Side-chain replacements in a nanobody against a DUF6884 protein

The target was a DUF6884 domain-containing protein from Flavobacteriales.

Target sequence: MLAYCTYCSAKKTHSEELLPAIDLYKSERITAVFNLAKTECRRFLILSGKLGVIEPYQKIDYYDHLLKPSEVDGHAELVASQLKEKKISQLVFFMNSITHDKNIKPYADCIIKAAAKSQISIEFRDAPFSD

Starting nanobody binder, numbered sequentially: QVQLVESGGGLVQAGGSLRLSCAASGSISNILRMGWYRQAPGKQRELVAVIANRGLTAYADSVEGRSTISSDNAKNTVYLQLSSLKPEDTAVYYCNAIGRPRGGYDQNNKYWGQGTQVTVSS

Folding the sequences together gives this model.
């Protein structure tokens, strides 16, 4: 199954209750990729620096964690396992330029490693909006 | 319909360097990513390095900082430069390519080379 995917955002909604992931992250990029996936009848996943790949309506707690380079290999193992469990065989990953935001690189490294570990296809595309 | 041919393996002393090459031919326009894997005797095959579209790369922790994957699109060739080689790097190195899946079934989109032996002596 093909999924559209993009990384989480630093800006988040503060809440004492669990929120659907799509409501937690405050990002026009994430919303735009989610709407694109709906329009094209594709699964949508969000790559969280803490939780791996998560579904848009999955309820999650507030967290403040930027994926670090030293964490990438372990996180990629988690993501590879999640992708297999979710029966994903193809990813399209939407991202902004790493040249303008170096914090994206661990997320890109993570998803490409996870795809390689699970032998699934991955294609990278420009995000519809810049953050 | 993609053929992958590896070259550049051989015997090298610890601390030395090698450059592995993987030339792709056939229906190469569908290739979405290429990579290098290795398998030592008695061990499972493991990722070494991967390159995807837009030149995005990633490396296994065991080779981070002493390997570089690159591509020459004019030659449809992917390279793996290994340096500061250790006896633990001794393995058969395999080139891999993954193409766009067809019909939601991706078994016919995975391509492997025959492998090239790298042996690192003490």
């Amino acid at each position: 199954m093909l999924a559209y995917c993009t990384y989480c955002s630093a800006k988040k909604t503060h809440s004492e209750e669990l929120l659907p992931a799509i409501d937690l992250y405050k990002s026009e990029r994430i919303t735009a990729v989610f709407n694109l996936a709906k329009t094209e009848c594709r699964r949508f996943l969000i790559l969280s620096g803490k939780l791996g790949v998560i579904e848009p309506y999955q309820k999650i707690d507030y967290y403040d964690h930027l994926l670090k380079p030293s964490e990438v290999d372990g996180h990629a193992e988690l993501v590879a396992s999640q992708l297999k469990e979710k029966k994903i065989s193809q990813l399209v990953f939407f991202m902004n330029s790493i040249t303008h935001d170096k914090n994206i690189k661990p997320y890109a490294d993570c998803i490409i490693k996870a795809a390689a570990k699970s032998q699934i296809s991955i294609e990278f595309r420009d995000a519809p909006f810049s953050d | 319909q993609v053929q992958l041919v590896e070259s550049g393996g051989g015997l090298v002393q610890a601390g030395g360097s090698l450059r592995l090459s993987c030339a792709a031919s056939g229906s190469i326009s569908n290739i979405l990513r290429m990579g290098w894997y290795r398998q030592a005797p008695g061990k499972q095959r493991e990722l070494v390095a991967v390159i995807a579209n837009r030149g995005l790369t990633a490396y296994a922790d065991s080779v981070e900082g002493r390997s570089t994957i690159s591509s020459d699109n004019a030659k449809n060739t992917v390279y793996l430069q290994l340096s500061s080689l250790k006896p633990e790097d001794t393995a058969v190195y395999y080139c891999n390519a993954i193409g766009r899946p067809r019909g939601g079934y991706d078994q016919n989109n995975k391509y492997w080379g025959q492998g090239t032996q790298v042996t690192v002596s003490s």

All structures and binding effects described here were computed, not measured.

The first variant had serine in place of the binder's Gln107, a CDR3 residue with no lasting target contact. Its predicted engagement with the target stayed about level. The serine also made no contact, which probably explains the indifference, and the starting design was kept.

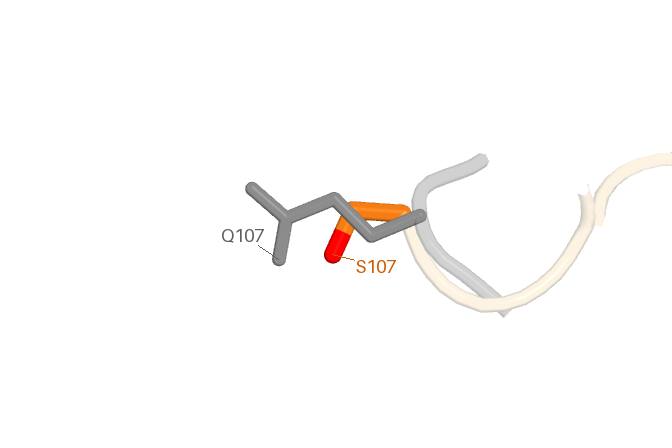
Serine in place of Gln107, with no target residue near enough to draw; close-ups show old side chains in gray, new ones in orange and target residues in blue. In every panel, a dashed line is a polar contact in that particular model; the text follows the consensus of the predictions, so the two can differ.

The next variant combined phenylalanine in place of Arg54, leucine in place of Ala58, valine in place of Arg100 and aspartate in place of Gly104. On the target, Arg54 had lain against Phe124 and Arg125 and paired with Asp126, Ala58 had touched Lys113, and Arg100 had paired with Glu123; Gly104 had no steady partner. Given these replacements, the variant was expected to fall far short of the best design so far. No reliable pose emerged, perhaps because both arginine salt bridges were removed.

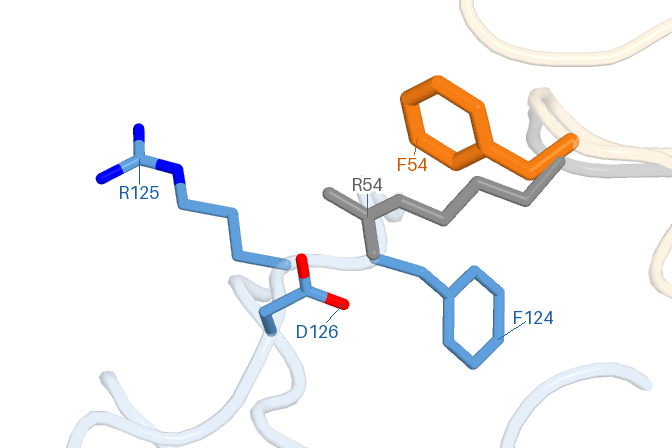
Phenylalanine in place of Arg54, overlaid on the earlier pose, beside target Phe124, Arg125 and Asp126.

Another variant carried glycine in place of Ala52, isoleucine in place of Thr57, glutamate in place of Asp106 and arginine in place of Asn109. Ala52, in CDR2, had rested on target Ile112 and Phe124, while the others only grazed the target. Computationally, this binder bound far less favorably. Its placement was uncertain, so no single replacement could be blamed.

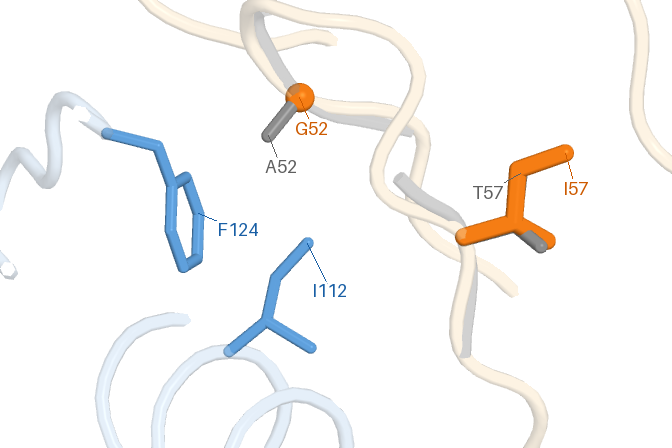
Glycine in place of Ala52 and isoleucine in place of Thr57, overlaid on the earlier pose, with target Ile112 and Phe124.

In CDR3, serine was put in place of Asn96, leucine in place of Ile98, alanine in place of Gly104 and proline in place of Lys110. All but the glycine had contacted target Gln119, Asn96 and Lys110 through hydrogen bonds. The predicted change in binding was a large decrease. No dependable pose was found, possibly because so many partners of Gln119 changed together.

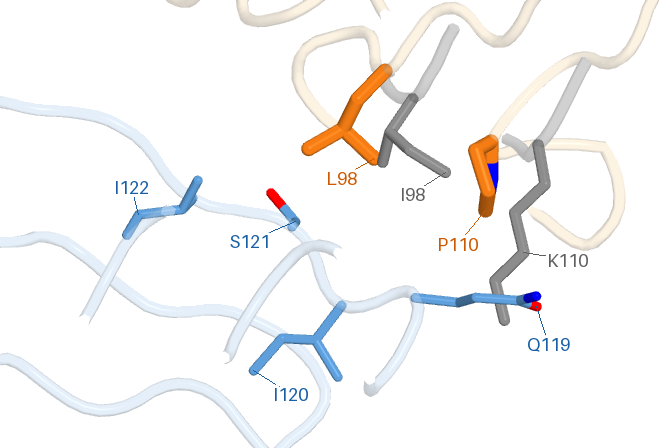
Leucine in place of Ile98 and proline in place of Lys110, with target Gln119, Ile120, Ser121 and Ile122.

Phenylalanine in place of the binder's Leu56, which had touched target Phe124, was paired with glutamate in place of Tyr105, which had no steady contact. The pair was a predicted gain for binding and became the best design so far. The ring reached a hydrophobic patch of target Met95, Ile98, Ala108 and Phe124, while the glutamate brushed target Ser89. This variant could not show which replacement mattered.

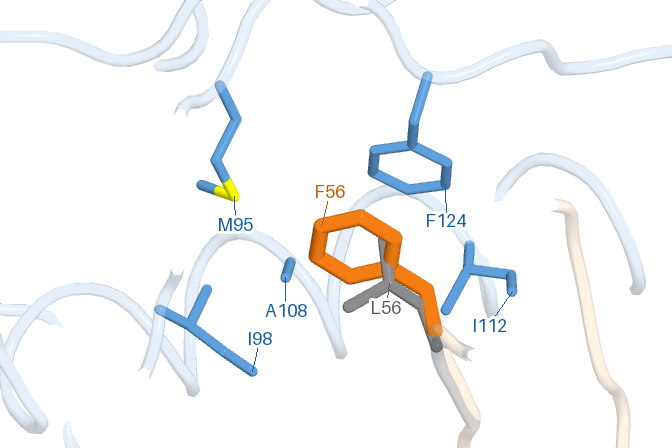
Phenylalanine in place of Leu56, with target Met95, Ile98, Ala108, Ile112 and Phe124.

On that design, histidine went in place of the binder's Asn96, which had hydrogen-bonded to target Gln119. Engagement with the target likely faded sharply. Histidine made no steady contact, and the binder's framework Tyr37 also lost its bond to Gln119. The compact amide apparently supported a polar network that the ring could not.

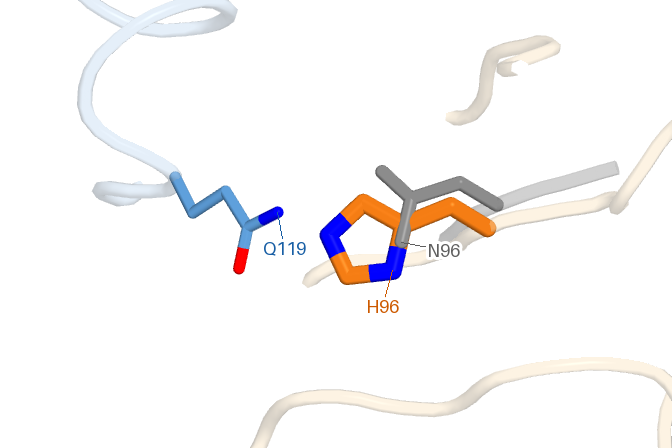
Histidine in place of Asn96, with target Gln119.

Proline was then tried in place of the binder's Ala52, which sat against target Phe124. Given this replacement, the variant was expected to trail the best design so far by a wide margin. It had no trustworthy pose. Proline restricts the backbone and lacks an amide hydrogen, so it may have distorted CDR2.

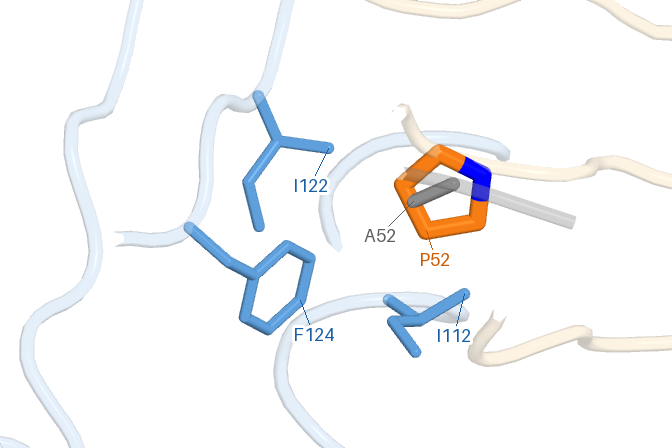
Proline in place of Ala52, with target Ile112, Ile122 and Phe124.

A further variant had glutamine in place of Asn53, tyrosine in place of Arg54, phenylalanine in place of Thr57 and tyrosine in place of Gly99. Asn53 had hydrogen-bonded to the target's Phe124 backbone and Arg54 had paired with target Asp126; the other two made only glancing contact. In the computation, it bound much less favorably and could not be placed reliably. Added bulk or the lost charge might have been responsible.

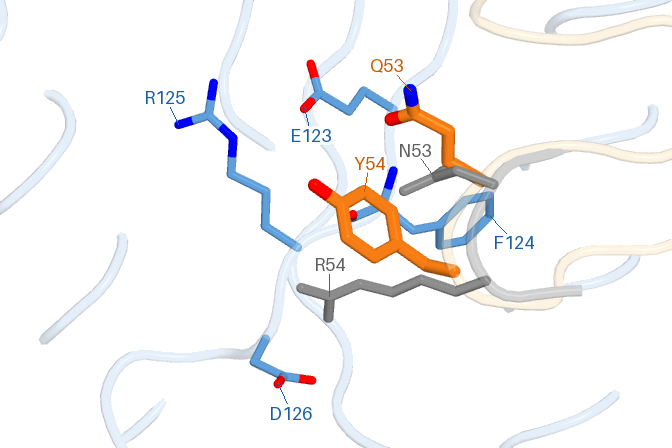
Tyrosine in place of Arg54 and glutamine in place of Asn53, overlaid on the earlier pose, with target Glu123, Phe124, Arg125 and Asp126.

Tyrosine was tested in place of the binder's Asn96, the hydrogen-bond partner of target Gln119. The modelled change in binding was a steep drop. Tyrosine hardly reached Gln119, and the binder's Tyr37 and Trp112 both lost contact with it. As with histidine, a ring seemed to fit this polar site poorly.

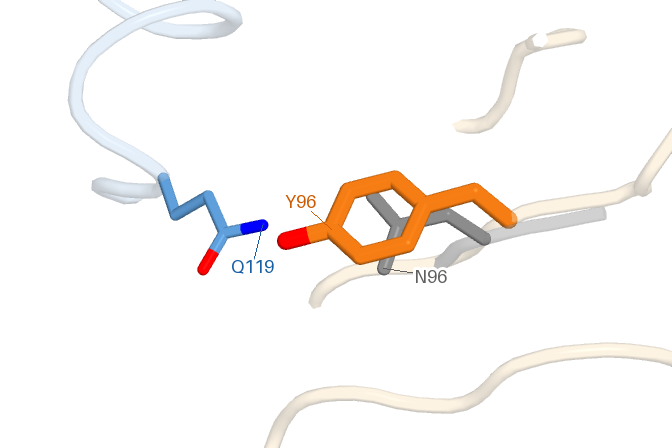
Tyrosine in place of Asn96, with target Gln119.

The next variant had isoleucine in place of Leu32, lysine in place of Arg33, leucine in place of Phe56 and threonine in place of Lys110. On the target, Leu32 had touched Glu123, Arg33 had hydrogen-bonded to the Ala115 and Ile120 backbones, Phe56 had covered the hydrophobic patch, and Lys110 had held Gln119. The combination was a heavy predicted loss for binding. Without a credible pose, the cause remained unclear.

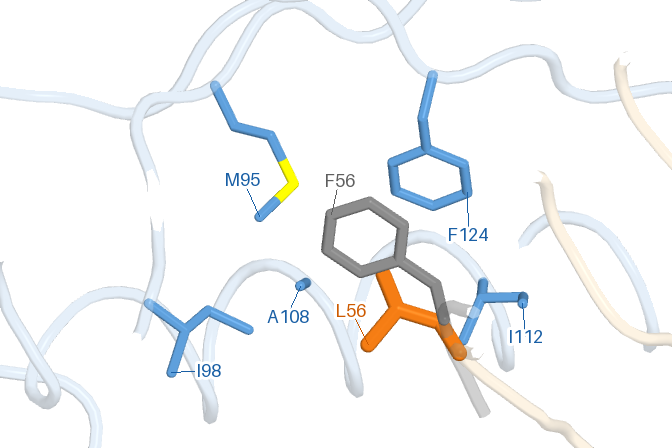
Leucine in place of Phe56, with target Met95, Ile98, Ala108, Ile112 and Phe124.

Threonine alone was put in place of the binder's Leu32, the CDR1 residue against target Glu123. Engagement with the target likely strengthened, and this became the best design so far. Threonine kept that contact and added a hydrogen bond to target Ser121. A small hydroxyl-bearing side chain probably suited this polar stretch of strand better than leucine did.

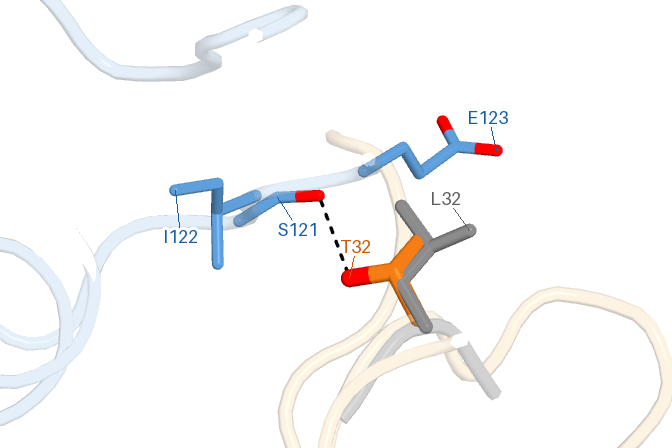
Threonine in place of Leu32, with target Ser121, Ile122 and Glu123.

Glycine in place of Ala52 was then combined with serine in place of Gly99. The alanine had touched target Phe124, and the glycine had skimmed target Ser121. Given both, the variant was expected to bind far more weakly than the best design so far. No convincing pose appeared. Losing the alanine's methyl group may have hurt, although glycine was never tested there alone.

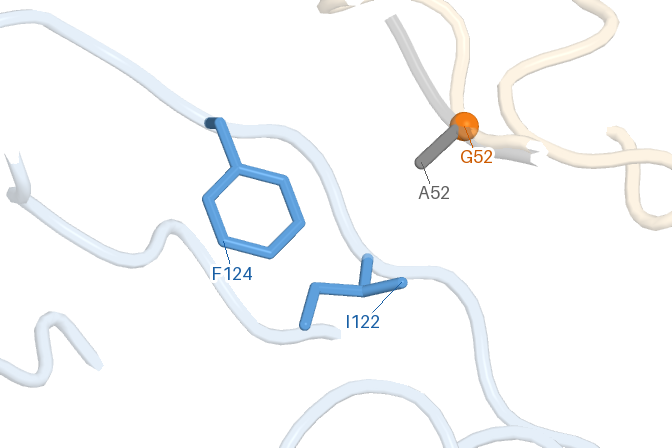
Glycine in place of Ala52, overlaid on the earlier pose, with target Ile122 and Phe124.

Serine went in place of the binder's Asn108, which had no persistent target contact. Computationally, this binder bound comparably to the best design so far. The serine likewise found no partner, and it was not carried forward.

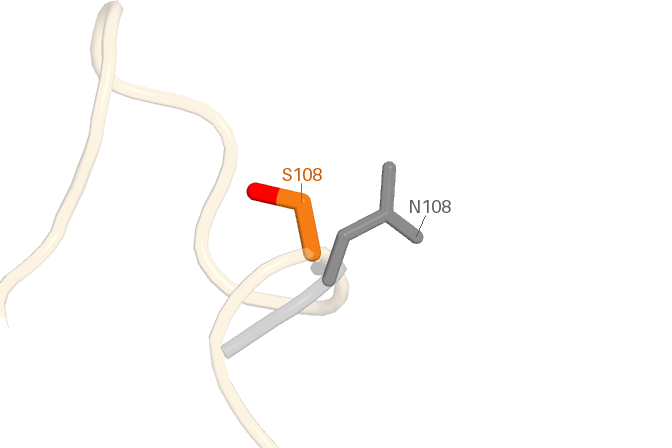
Serine in place of Asn108, with no target residue near enough to draw.

Leucine in place of Phe56, on the hydrophobic patch, was paired with phenylalanine in place of Arg100, which had formed a salt bridge with target Glu123. The predicted change in binding was a decrease. Leucine retained only target Phe124, while the new ring spread across target residues including Leu2, Val92 and Ile122. That packing apparently did not make up for the lost salt bridge and the lost hydrogen bond from the binder's Thr32 to target Ser121.

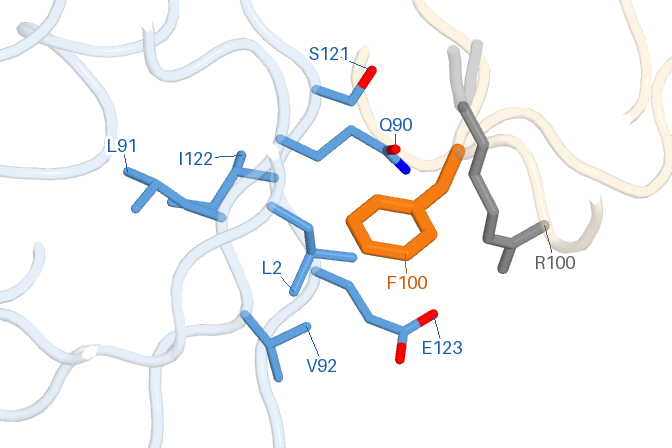
Phenylalanine in place of Arg100, with target Leu2, Gln90, Leu91, Val92, Ser121, Ile122 and Glu123.

Leucine in place of the binder's Phe56, on that same patch, was next tried alone. It was predicted to be roughly binding-neutral, and Phe56 stayed. Leucine again touched only target Phe124, so the ring's wider reach seemed to add little. This pointed to the Arg100 replacement as the source of the preceding loss, and cautioned against crediting Phe56 with the earlier gain.

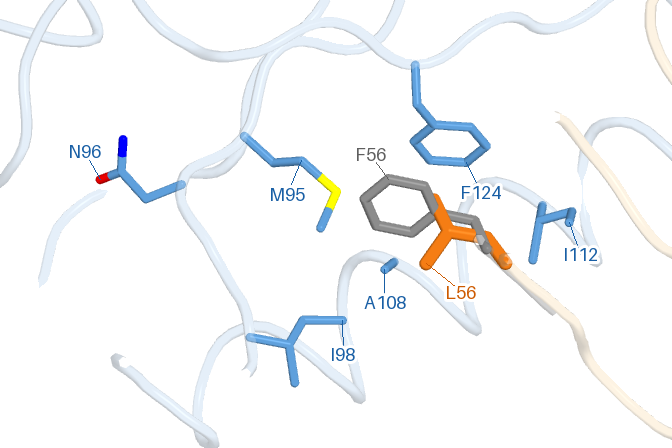
Leucine in place of Phe56, with target Met95, Asn96, Ile98, Ala108, Ile112 and Phe124.

Another variant had leucine in place of Arg33, valine in place of Met34, lysine in place of Arg54 and serine in place of Gln107. Arg33 had hydrogen-bonded to the target's Ala115 and Ile120 backbones, and Arg54 had paired with target Asp126; the others had no steady contact. Predicted engagement with the target rose, making this the best design so far. Leu33 nestled among target Ile112, Ala115, Ala116 and Ile122, Lys54 preserved the salt bridge, and Thr32 gained a hydrogen bond to the target's Ile122 backbone. A nonpolar side chain plausibly suited that hydrophobic site better than arginine, though leucine's contribution was not isolated.

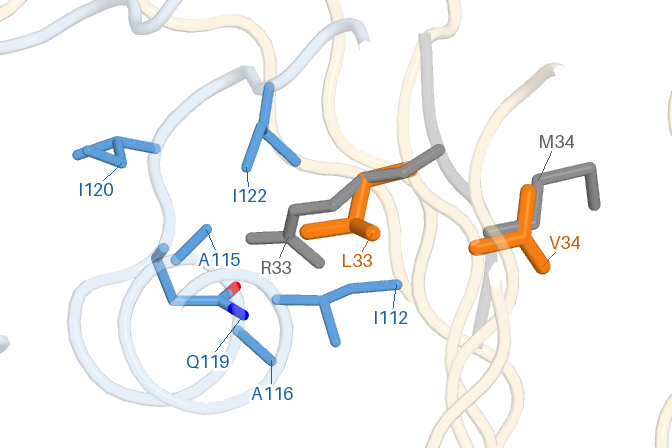
Leucine in place of Arg33 and valine in place of Met34, with target Ile112, Ala115, Ala116, Gln119, Ile120 and Ile122.

That design then received serine in place of Thr32, glycine in place of Leu33, tyrosine in place of Arg100 and arginine in place of Asn108. On the target, Thr32 had bonded to Ser121 and Ile122, Leu33 had occupied the hydrophobic site, Arg100 had paired with Glu123, and Asn108 had by now bonded to the Ser89 backbone. Given these replacements, the variant was expected to fall well below the best design so far. Serine kept only the Ile122 bond, tyrosine made faint contact, and glycine and arginine made none that lasted. The losses probably added up.

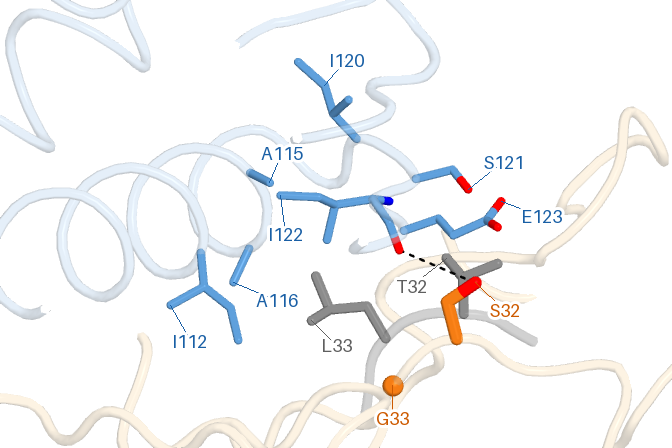
Serine in place of Thr32 and glycine in place of Leu33, with target Ile112, Ala115, Ala116 and Ile120 through Glu123.

The best design overall therefore carried Thr32, Leu33, Val34, Lys54, Phe56, Glu105 and Ser107. It was predicted to bind far better than the starting design, with a confidently modelled interface.

Final sequence: QVQLVESGGGLVQAGGSLRLSCAASGSISNITLVGWYRQAPGKQRELVAVIANKGFTAYADSVEGRSTISSDNAKNTVYLQLSSLKPEDTAVYYCNAIGRPRGGEDSNNKYWGQGTQVTVSS

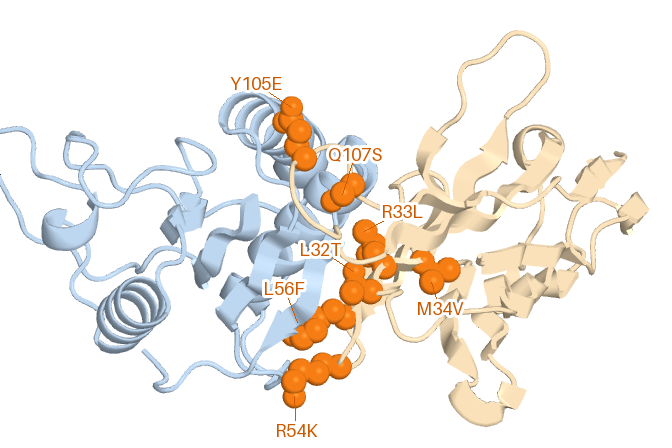
The final complex, with the target in pale blue, the binder in pale orange and side chains that differ from the start as orange spheres.

Against this target, the predictions favored nonpolar side chains facing the helix that bears Ile112 and Ala116 and the neighboring Phe124. The binder supplied Leu33, Leu47, Val50, a small Ala52, and either phenylalanine or leucine at position 56. They also favored compact polar partners: the binder's Thr32 for target Ser121, Asn53 for the target's Phe124 backbone, and Asn96 with Tyr37 for target Gln119. Positive charges at binder positions 54 and 100 complemented target Asp126 and Glu123, whereas serine at 107 or 108 made little difference alone.

The predictions argued against rings at binder position 96, proline at 52 and trading the Arg100 salt bridge for aromatic packing. Glycine at binder position 33 or 52 and aromatics at 54 also looked unfavorable, though only in combination with other replacements.